A binder for this site on human Ragulator complex protein LAMTOR5 faces a mixed chemical problem: it must cover hydrophobic side chains on helices and strands while accommodating the acidic and polar loops between them.

The target sequence is: MEATLEQHLEDTMKNPSIVGVLCTDSQGLNLGCRGTLSDEHAGVISVLAQQAAKLTSDPTDIPVVCLESDNGNIMIQKHDGITVAVHKMAS

The starting antibody Fv is: VH: QVQLVQSGAEVKKPGASVKVSCKASGYISTHDFIHWVRQAPGQGLEWMGRILPAYDVIKYAPRLQDRVTMTRDTSTSTVYMELSSLRSEDTAVYYCARLDDNPKDYWGQGTTVTVSS VL: DVVMTQSPLSLPVTLGQPASISCKSSQSLDSEFLKANLNWFQQRPGQSPRRLIYWVSDRDSGVPDRFSGSGSGTDFTLKISRVEAEDVGVYYCMQSRGGLSTFGQGTRLEIK

In silico complex, binder last:
Amino acid sequence: MEATLEQHLEDTMKNPSIVGVLCTDSQGLNLGCRGTLSDEHAGVISVLAQQAAKLTSDPTDIPVVCLESDNGNIMIQKHDGITVAVHKMAS
Amino acid sequence: QVQLVQSGAEVKKPGASVKVSCKASGYISTHDFIHWVRQAPGQGLEWMGRILPAYDVIKYAPRLQDRVTMTRDTSTSTVYMELSSLRSEDTAVYYCARLDDNPKDYWGQGTTVTVSS
Amino acid sequence: DVVMTQSPLSLPVTLGQPASISCKSSQSLDSEFLKANLNWFQQRPGQSPRRLIYWVSDRDSGVPDRFSGSGSGTDFTLKISRVEAEDVGVYYCMQSRGGLSTFGQGTRLEIK
């Protein structure tokens, strides 16, 4: 069964350590989100992923941006035409 | 090595529907948007919409949204564009393309759709 | 709906001379964090279109450096520093604000 984005986001949120998820296109358009990540984060998340990709010389080596804080981690990774961010709690 | 291969030419009567396929050969990510663009004879390009195959995320051009449907079959790496209630002004070459934030675009060869009474 | 207006619609140019094509949007394409999503395409006679420029000014892979793009807000420009015979064709701008794309009406470039 082919999943919709909404179903994928719901499945991701089933992990109890995940408190937010967001998916954007390359231009910061919010394609869908849940929990602690929302429309206001889409632009910044897209920029972070795009700029992080410039740090590697190998285009097949896609970096993961990890933002660690007292509120857990935000993991951001670009997957071709979209960018996915996941907010996980520290414990 | 990425190649978009479209289905063959179609001749249709007014009021019918047409469904054009676009198959990716070689590596193509289902996380890349596929766009549909058409061009009537002697006219400019008209964007019809885009689909993200992985999650069925779609946007349609507002002028066409009542008549166009885009679908995908990820098991065959194929996207489809269906245009209903055809009119003579829908006669055009229909292209699929991968355009977004990749440094190289890819276009299908085009599918000629002729609507004639 | 964002309307893209190109000028000129027909552009005869002497071989080896510069050419400039303007594209104007009905709404600002500015973005807080990113460049405007403004693209330029070339269509040679009898061929599929080809992207030349994306993000206002970034050249696609394999596009010669004689092609350059610039602009912001509502006003965008494609320049060819020295026109060559293979540059004959129709040039289109396209904007993609909010995931909805629209093309300009096209500029036919010819060698006079």

Every structure and binding effect here is a computational judgment, not a measurement. Numbering runs sequentially along each chain, and binder residues are marked heavy or light. Each mutant is compared with the baseline, the best design so far.

## Substitutions across three loops

Should heavy H31Q/L52W with light F33V be avoided? Yes, predicted binding drops sharply. In the baseline, heavy H31 and L52 both touch target I82, while light F33 covers target G43, V44 and V47. The mutant cannot be placed reliably, so no single mutation takes the blame.

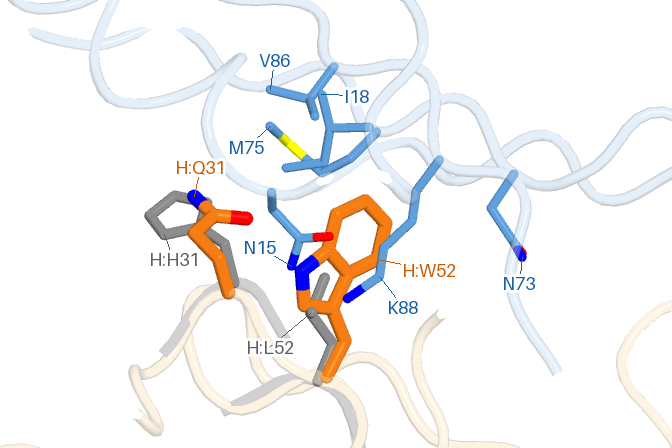
Heavy H31Q/L52W is shown with target residues including M75, V86 and K88, with old side chains gray, new ones orange and the target blue. These views use one predicted model apiece and draw its polar contacts as dashes; the text goes by what most predictions agree on, which may be fewer bonds.

## A methyl group in CDR-H1

Is heavy S29T an upgrade? No, more of a predicted sidegrade. Threonine keeps the hydrogen bond to target D80, as its hydroxyl allows, but loses serine's packing there. The extra methyl seems to add nothing, and serine stays.

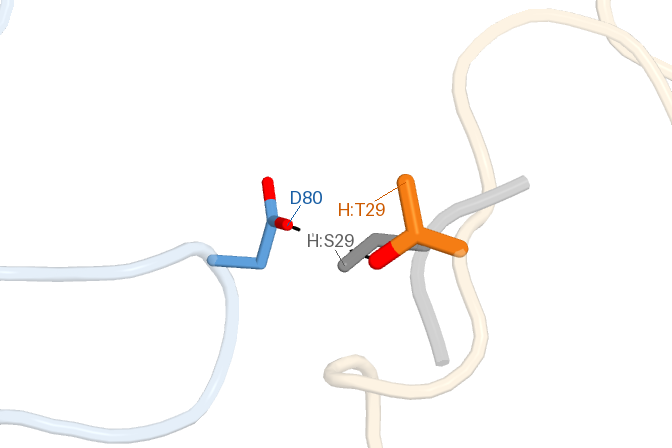
Heavy S29T is shown with target D80.

## An imidazole in CDR-H2

What happens to affinity when heavy Y55H is introduced? Predicted affinity falls steeply. The tyrosine lies against target T4, L5, H8 and I82, a patch that the smaller, more polar histidine may cover poorly. The mutant yields no trustworthy pose to confirm this.

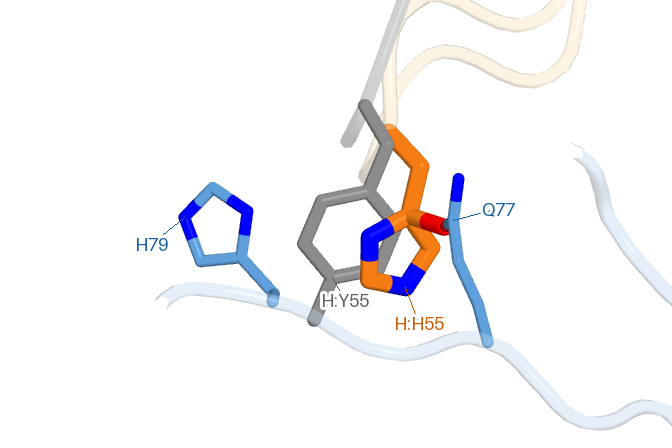
Heavy Y55H is shown with target Q77 and H79.

## A shorter side chain in CDR-L1

Should light N37S be avoided? No, it boosts predicted binding and joins the baseline. Asparagine both touches and hydrogen-bonds to target Q27, whereas serine only touches it. A smaller residue may fit more comfortably, but the contacts alone do not explain the gain.

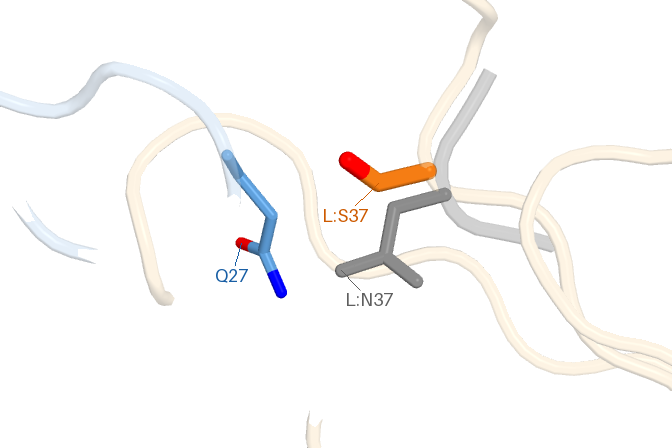
Light N37S is shown with target Q27.

## Charge in CDR-H3

Is heavy D101H an upgrade? No, it is modelled as a sidegrade, and aspartate stays. Histidine still rests on target S26 but gives up the salt bridge to target K78, suggesting that this charge pair is dispensable.

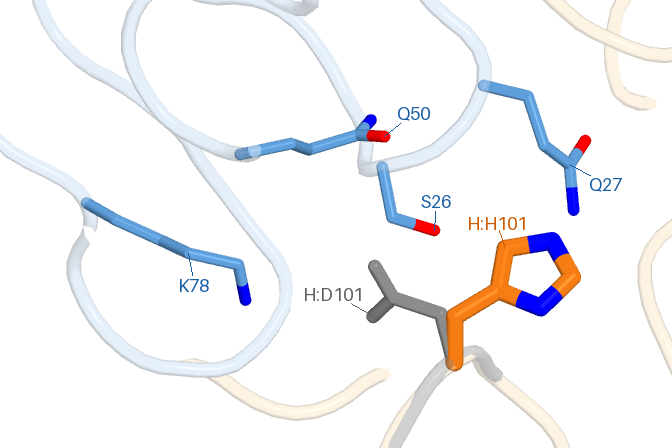
Heavy D101H is shown with target S26, Q27, Q50 and K78.

## The first loop of each chain

What happens to affinity with heavy H31L and light S31N/F33G? Predicted affinity rises, and all three mutations carry forward. Heavy L31 keeps histidine's backbone hydrogen bond to target G81 and its contact with target I82, a natural partner for leucine.

Light N31 reaches the backbone of target Q27 with a hydrogen bond, where serine had no steady contact. Light G33 gives up the ring's packing on target G43 and V44, while neighboring light L34 gains target S46. This mutant alone cannot apportion the credit.

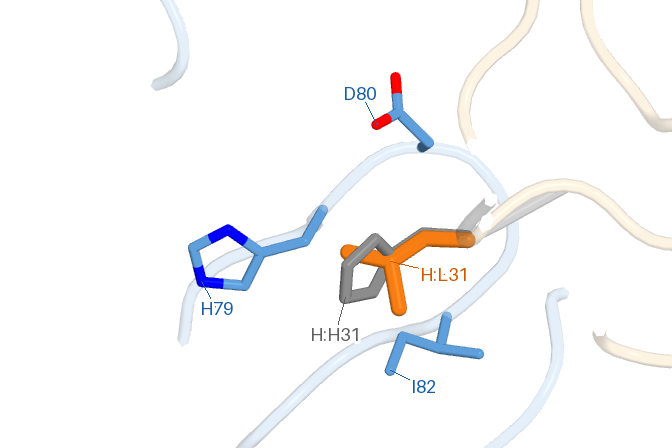
Heavy H31L is shown with target H79, D80 and I82.

## The tyrosine hydroxyl

Should heavy Y55F be avoided? Yes, modelled binding drops sharply, leaving no dependable pose. Phenylalanine retains the ring that meets target T4, L5 and H8, so the hydroxyl appears to matter. The baseline shows no hydrogen bond from that group to the target, so the reason is unclear.

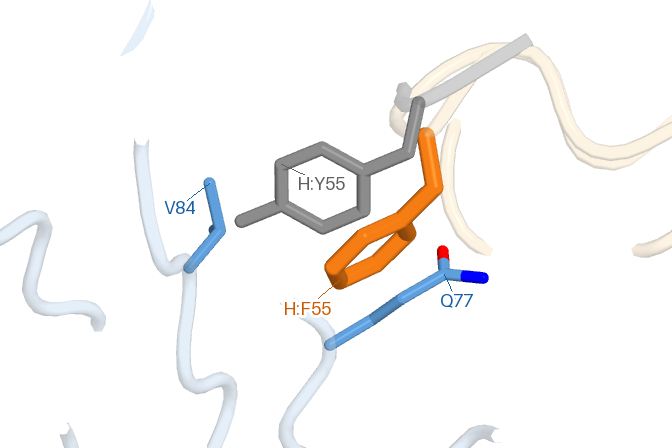
Heavy Y55F is shown with target Q77 and V84.

## Leucine in CDR-L2

Is light W55L an upgrade? Yes, a slight predicted upgrade, which enters the baseline. Tryptophan leans on target Q50, whereas leucine only grazes target Q27. Meanwhile, heavy D101 trades its salt bridge with target K78 for hydrogen bonds to target S26 and Q27. Less bulk may let CDR-H3 settle against this polar loop.

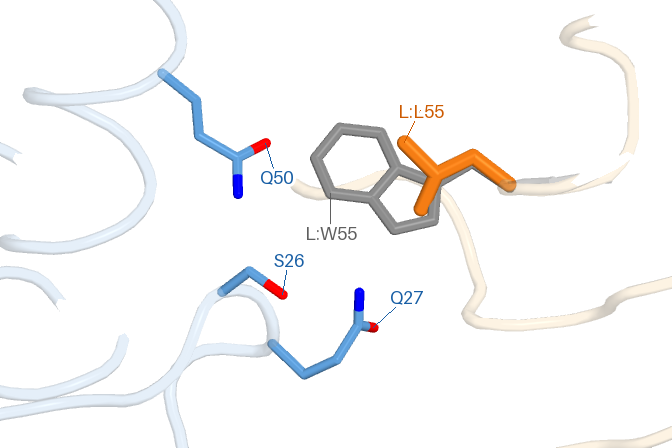
Light W55L is shown with target S26, Q27 and Q50.

## Serine in CDR-H2

What happens to affinity when heavy Y55S is introduced? Computed affinity falls. Serine still touches target L5 but loses the backbone hydrogen bond to it, along with the packing on target T4 and H8. Taken with histidine and phenylalanine, this suggests that the position needs the whole tyrosine, ring and hydroxyl together.

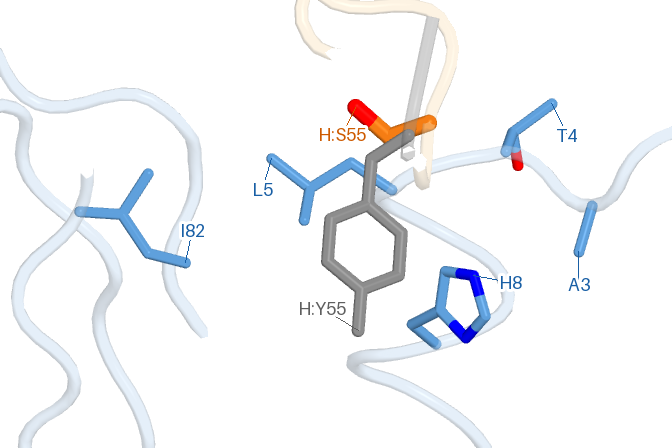
Heavy Y55S is shown with target A3, T4, L5, H8 and I82.

## Moving an acid along CDR-H1

Should heavy T30D/D32S with light L55W be avoided? Not necessarily; it is predicted to be neutral, and the baseline stands. Heavy position 30 makes no lasting contact either way. Heavy S32 removes a negative charge near target D80 but loses a hydrogen bond to the target G81 backbone, while light W55 meets target S26. Gains and losses may cancel.

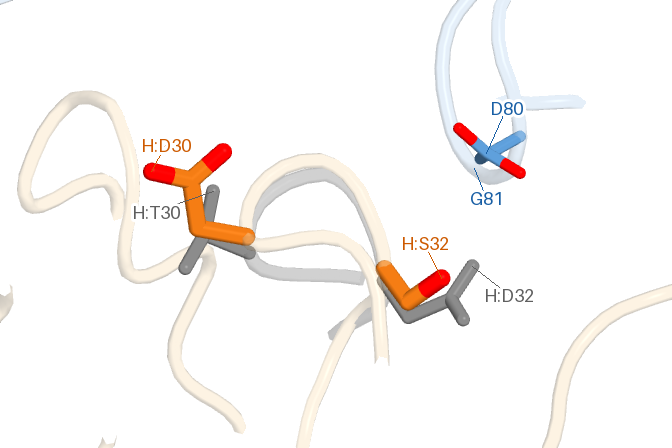
Heavy T30D/D32S is shown with target D80 and G81.

## Two amides and a ring

Is heavy R50N/V57F/D101Q an upgrade? No, it is a large predicted downgrade with no credible pose. In the baseline, heavy R50 forms a salt bridge with target D25, heavy V57 touches target L5, and heavy D101 hydrogen-bonds to target S26 and Q27. Losing the bridge could be costly, but the three effects cannot be separated.

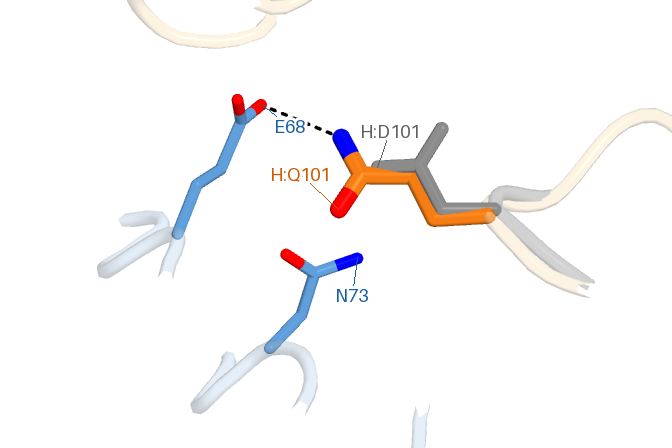
Heavy D101Q is shown with target E68 and N73.

## Charge in CDR-L2

What happens to affinity when light D58N is introduced? Affinity is expected to fall. Neither side chain steadily touches the target, yet heavy D101 loses its packing on target S26 and light L34 loses target S46. The effect is presumably indirect, perhaps through loop positioning.

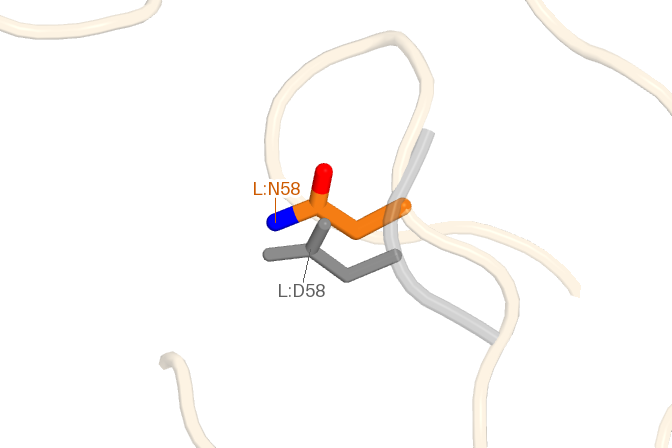
Light D58N is shown, with no target residue near enough to draw.

## A ring in CDR-L1

Should light G33F be avoided? Yes, though predicted binding drops only slightly. The restored ring covers target G43, V44 and V47, where glycine only brushes the last, but light L34 loses target S46. This reversal suggests that glycine contributes modestly to the earlier triple mutant, perhaps by giving its neighbor room.

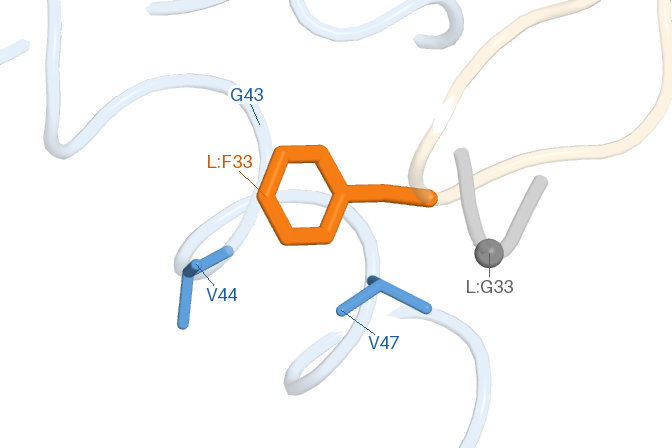
Light G33F is shown with target G43, V44 and V47.

## Polarity in CDR-H1

Is heavy I28T an upgrade? No, a slight predicted downgrade. Neither residue holds a target contact, and the small shifts elsewhere, including lost packing between heavy D101 and target S26, offer no clear explanation.

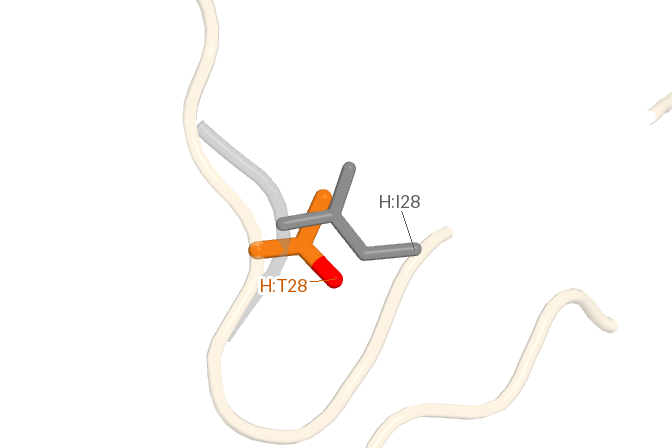
Heavy I28T is shown, with no target residue near enough to draw.

## Two aromatics and a threonine

What happens to affinity with heavy D32Y/N102T and light L55W? Modelled affinity falls. Heavy Y32 replaces a like-charge pairing with a hydrogen bond to target D80, while heavy T102 loses faint contacts with target K78 and D80. Light W55 returns to target Q50, and heavy D101 swaps its bonds to target S26 and Q27 for the bridge to target K78. That undoes an earlier rearrangement and may contribute, but no mutation is isolated.

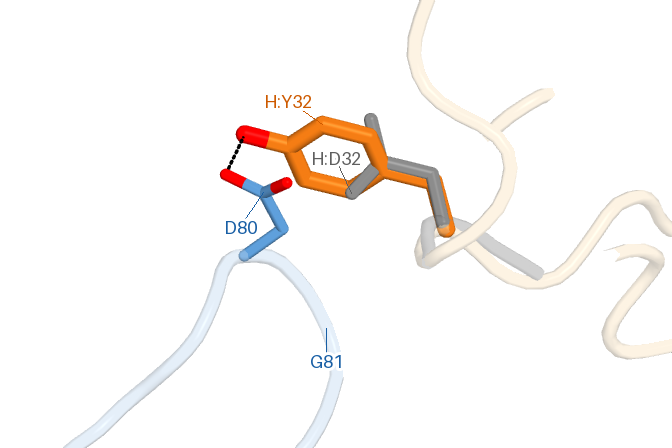
Heavy D32Y is shown with target D80 and G81.

## Side-chain shape in CDR-H2

Should heavy L52F be avoided? Yes, predicted binding drops a long way, and the binder's placement becomes uncertain. Leucine sits against target I82, where a rigid ring may not fit. The earlier mutant with tryptophan here is consistent with that reading.

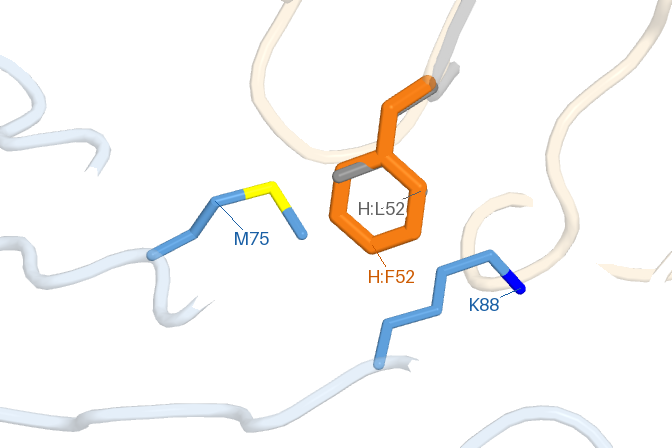
Heavy L52F is shown with target M75 and K88.

## What LAMTOR5 wants from a binder

The best design carries heavy H31L and light S31N/F33G/N37S/W55L. It is predicted to bind far better than the start, with moderate confidence in its interface.

Its sequence is: VH: QVQLVQSGAEVKKPGASVKVSCKASGYISTLDFIHWVRQAPGQGLEWMGRILPAYDVIKYAPRLQDRVTMTRDTSTSTVYMELSSLRSEDTAVYYCARLDDNPKDYWGQGTTVTVSS VL: DVVMTQSPLSLPVTLGQPASISCKSSQSLDNEGLKASLNWFQQRPGQSPRRLIYLVSDRDSGVPDRFSGSGSGTDFTLKISRVEAEDVGVYYCMQSRGGLSTFGQGTRLEIK

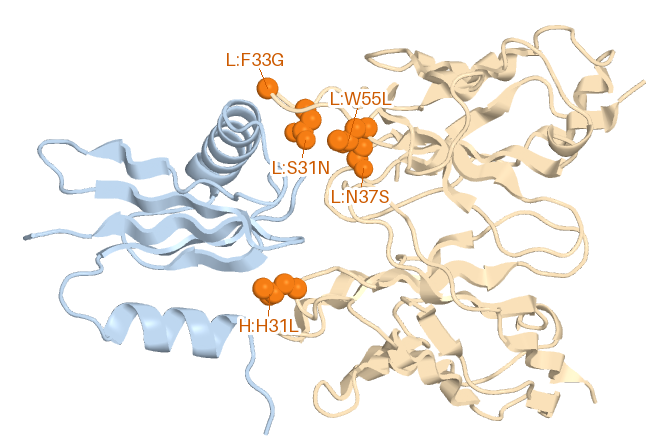
The final complex is shown with the target pale blue, the binder pale orange and side chains that differ from the start as orange spheres.

The predictions most clearly favor tyrosine at heavy 55, against target T4, L5 and H8, and leucine at heavy 52, which joins heavy L31 on target I82. Around target S26 and Q27, they favor compact polar residues: light N31, light S37 and heavy D101, although histidine is tolerated at the last. Less bulk at light 33 and 55 helps slightly, with light L34 covering the nearby target helix.

The favored design also gives the target's acids partners: heavy R50 for target D25, heavy R72 and T74 for target E2, and a hydroxyl at heavy 29 for target D80. Of these, only heavy 29 is varied alone.

The predictions argue against replacing heavy Y55, placing an aromatic ring at heavy 52, or assuming that residues without target contacts, such as light D58 and heavy I28, are free to change.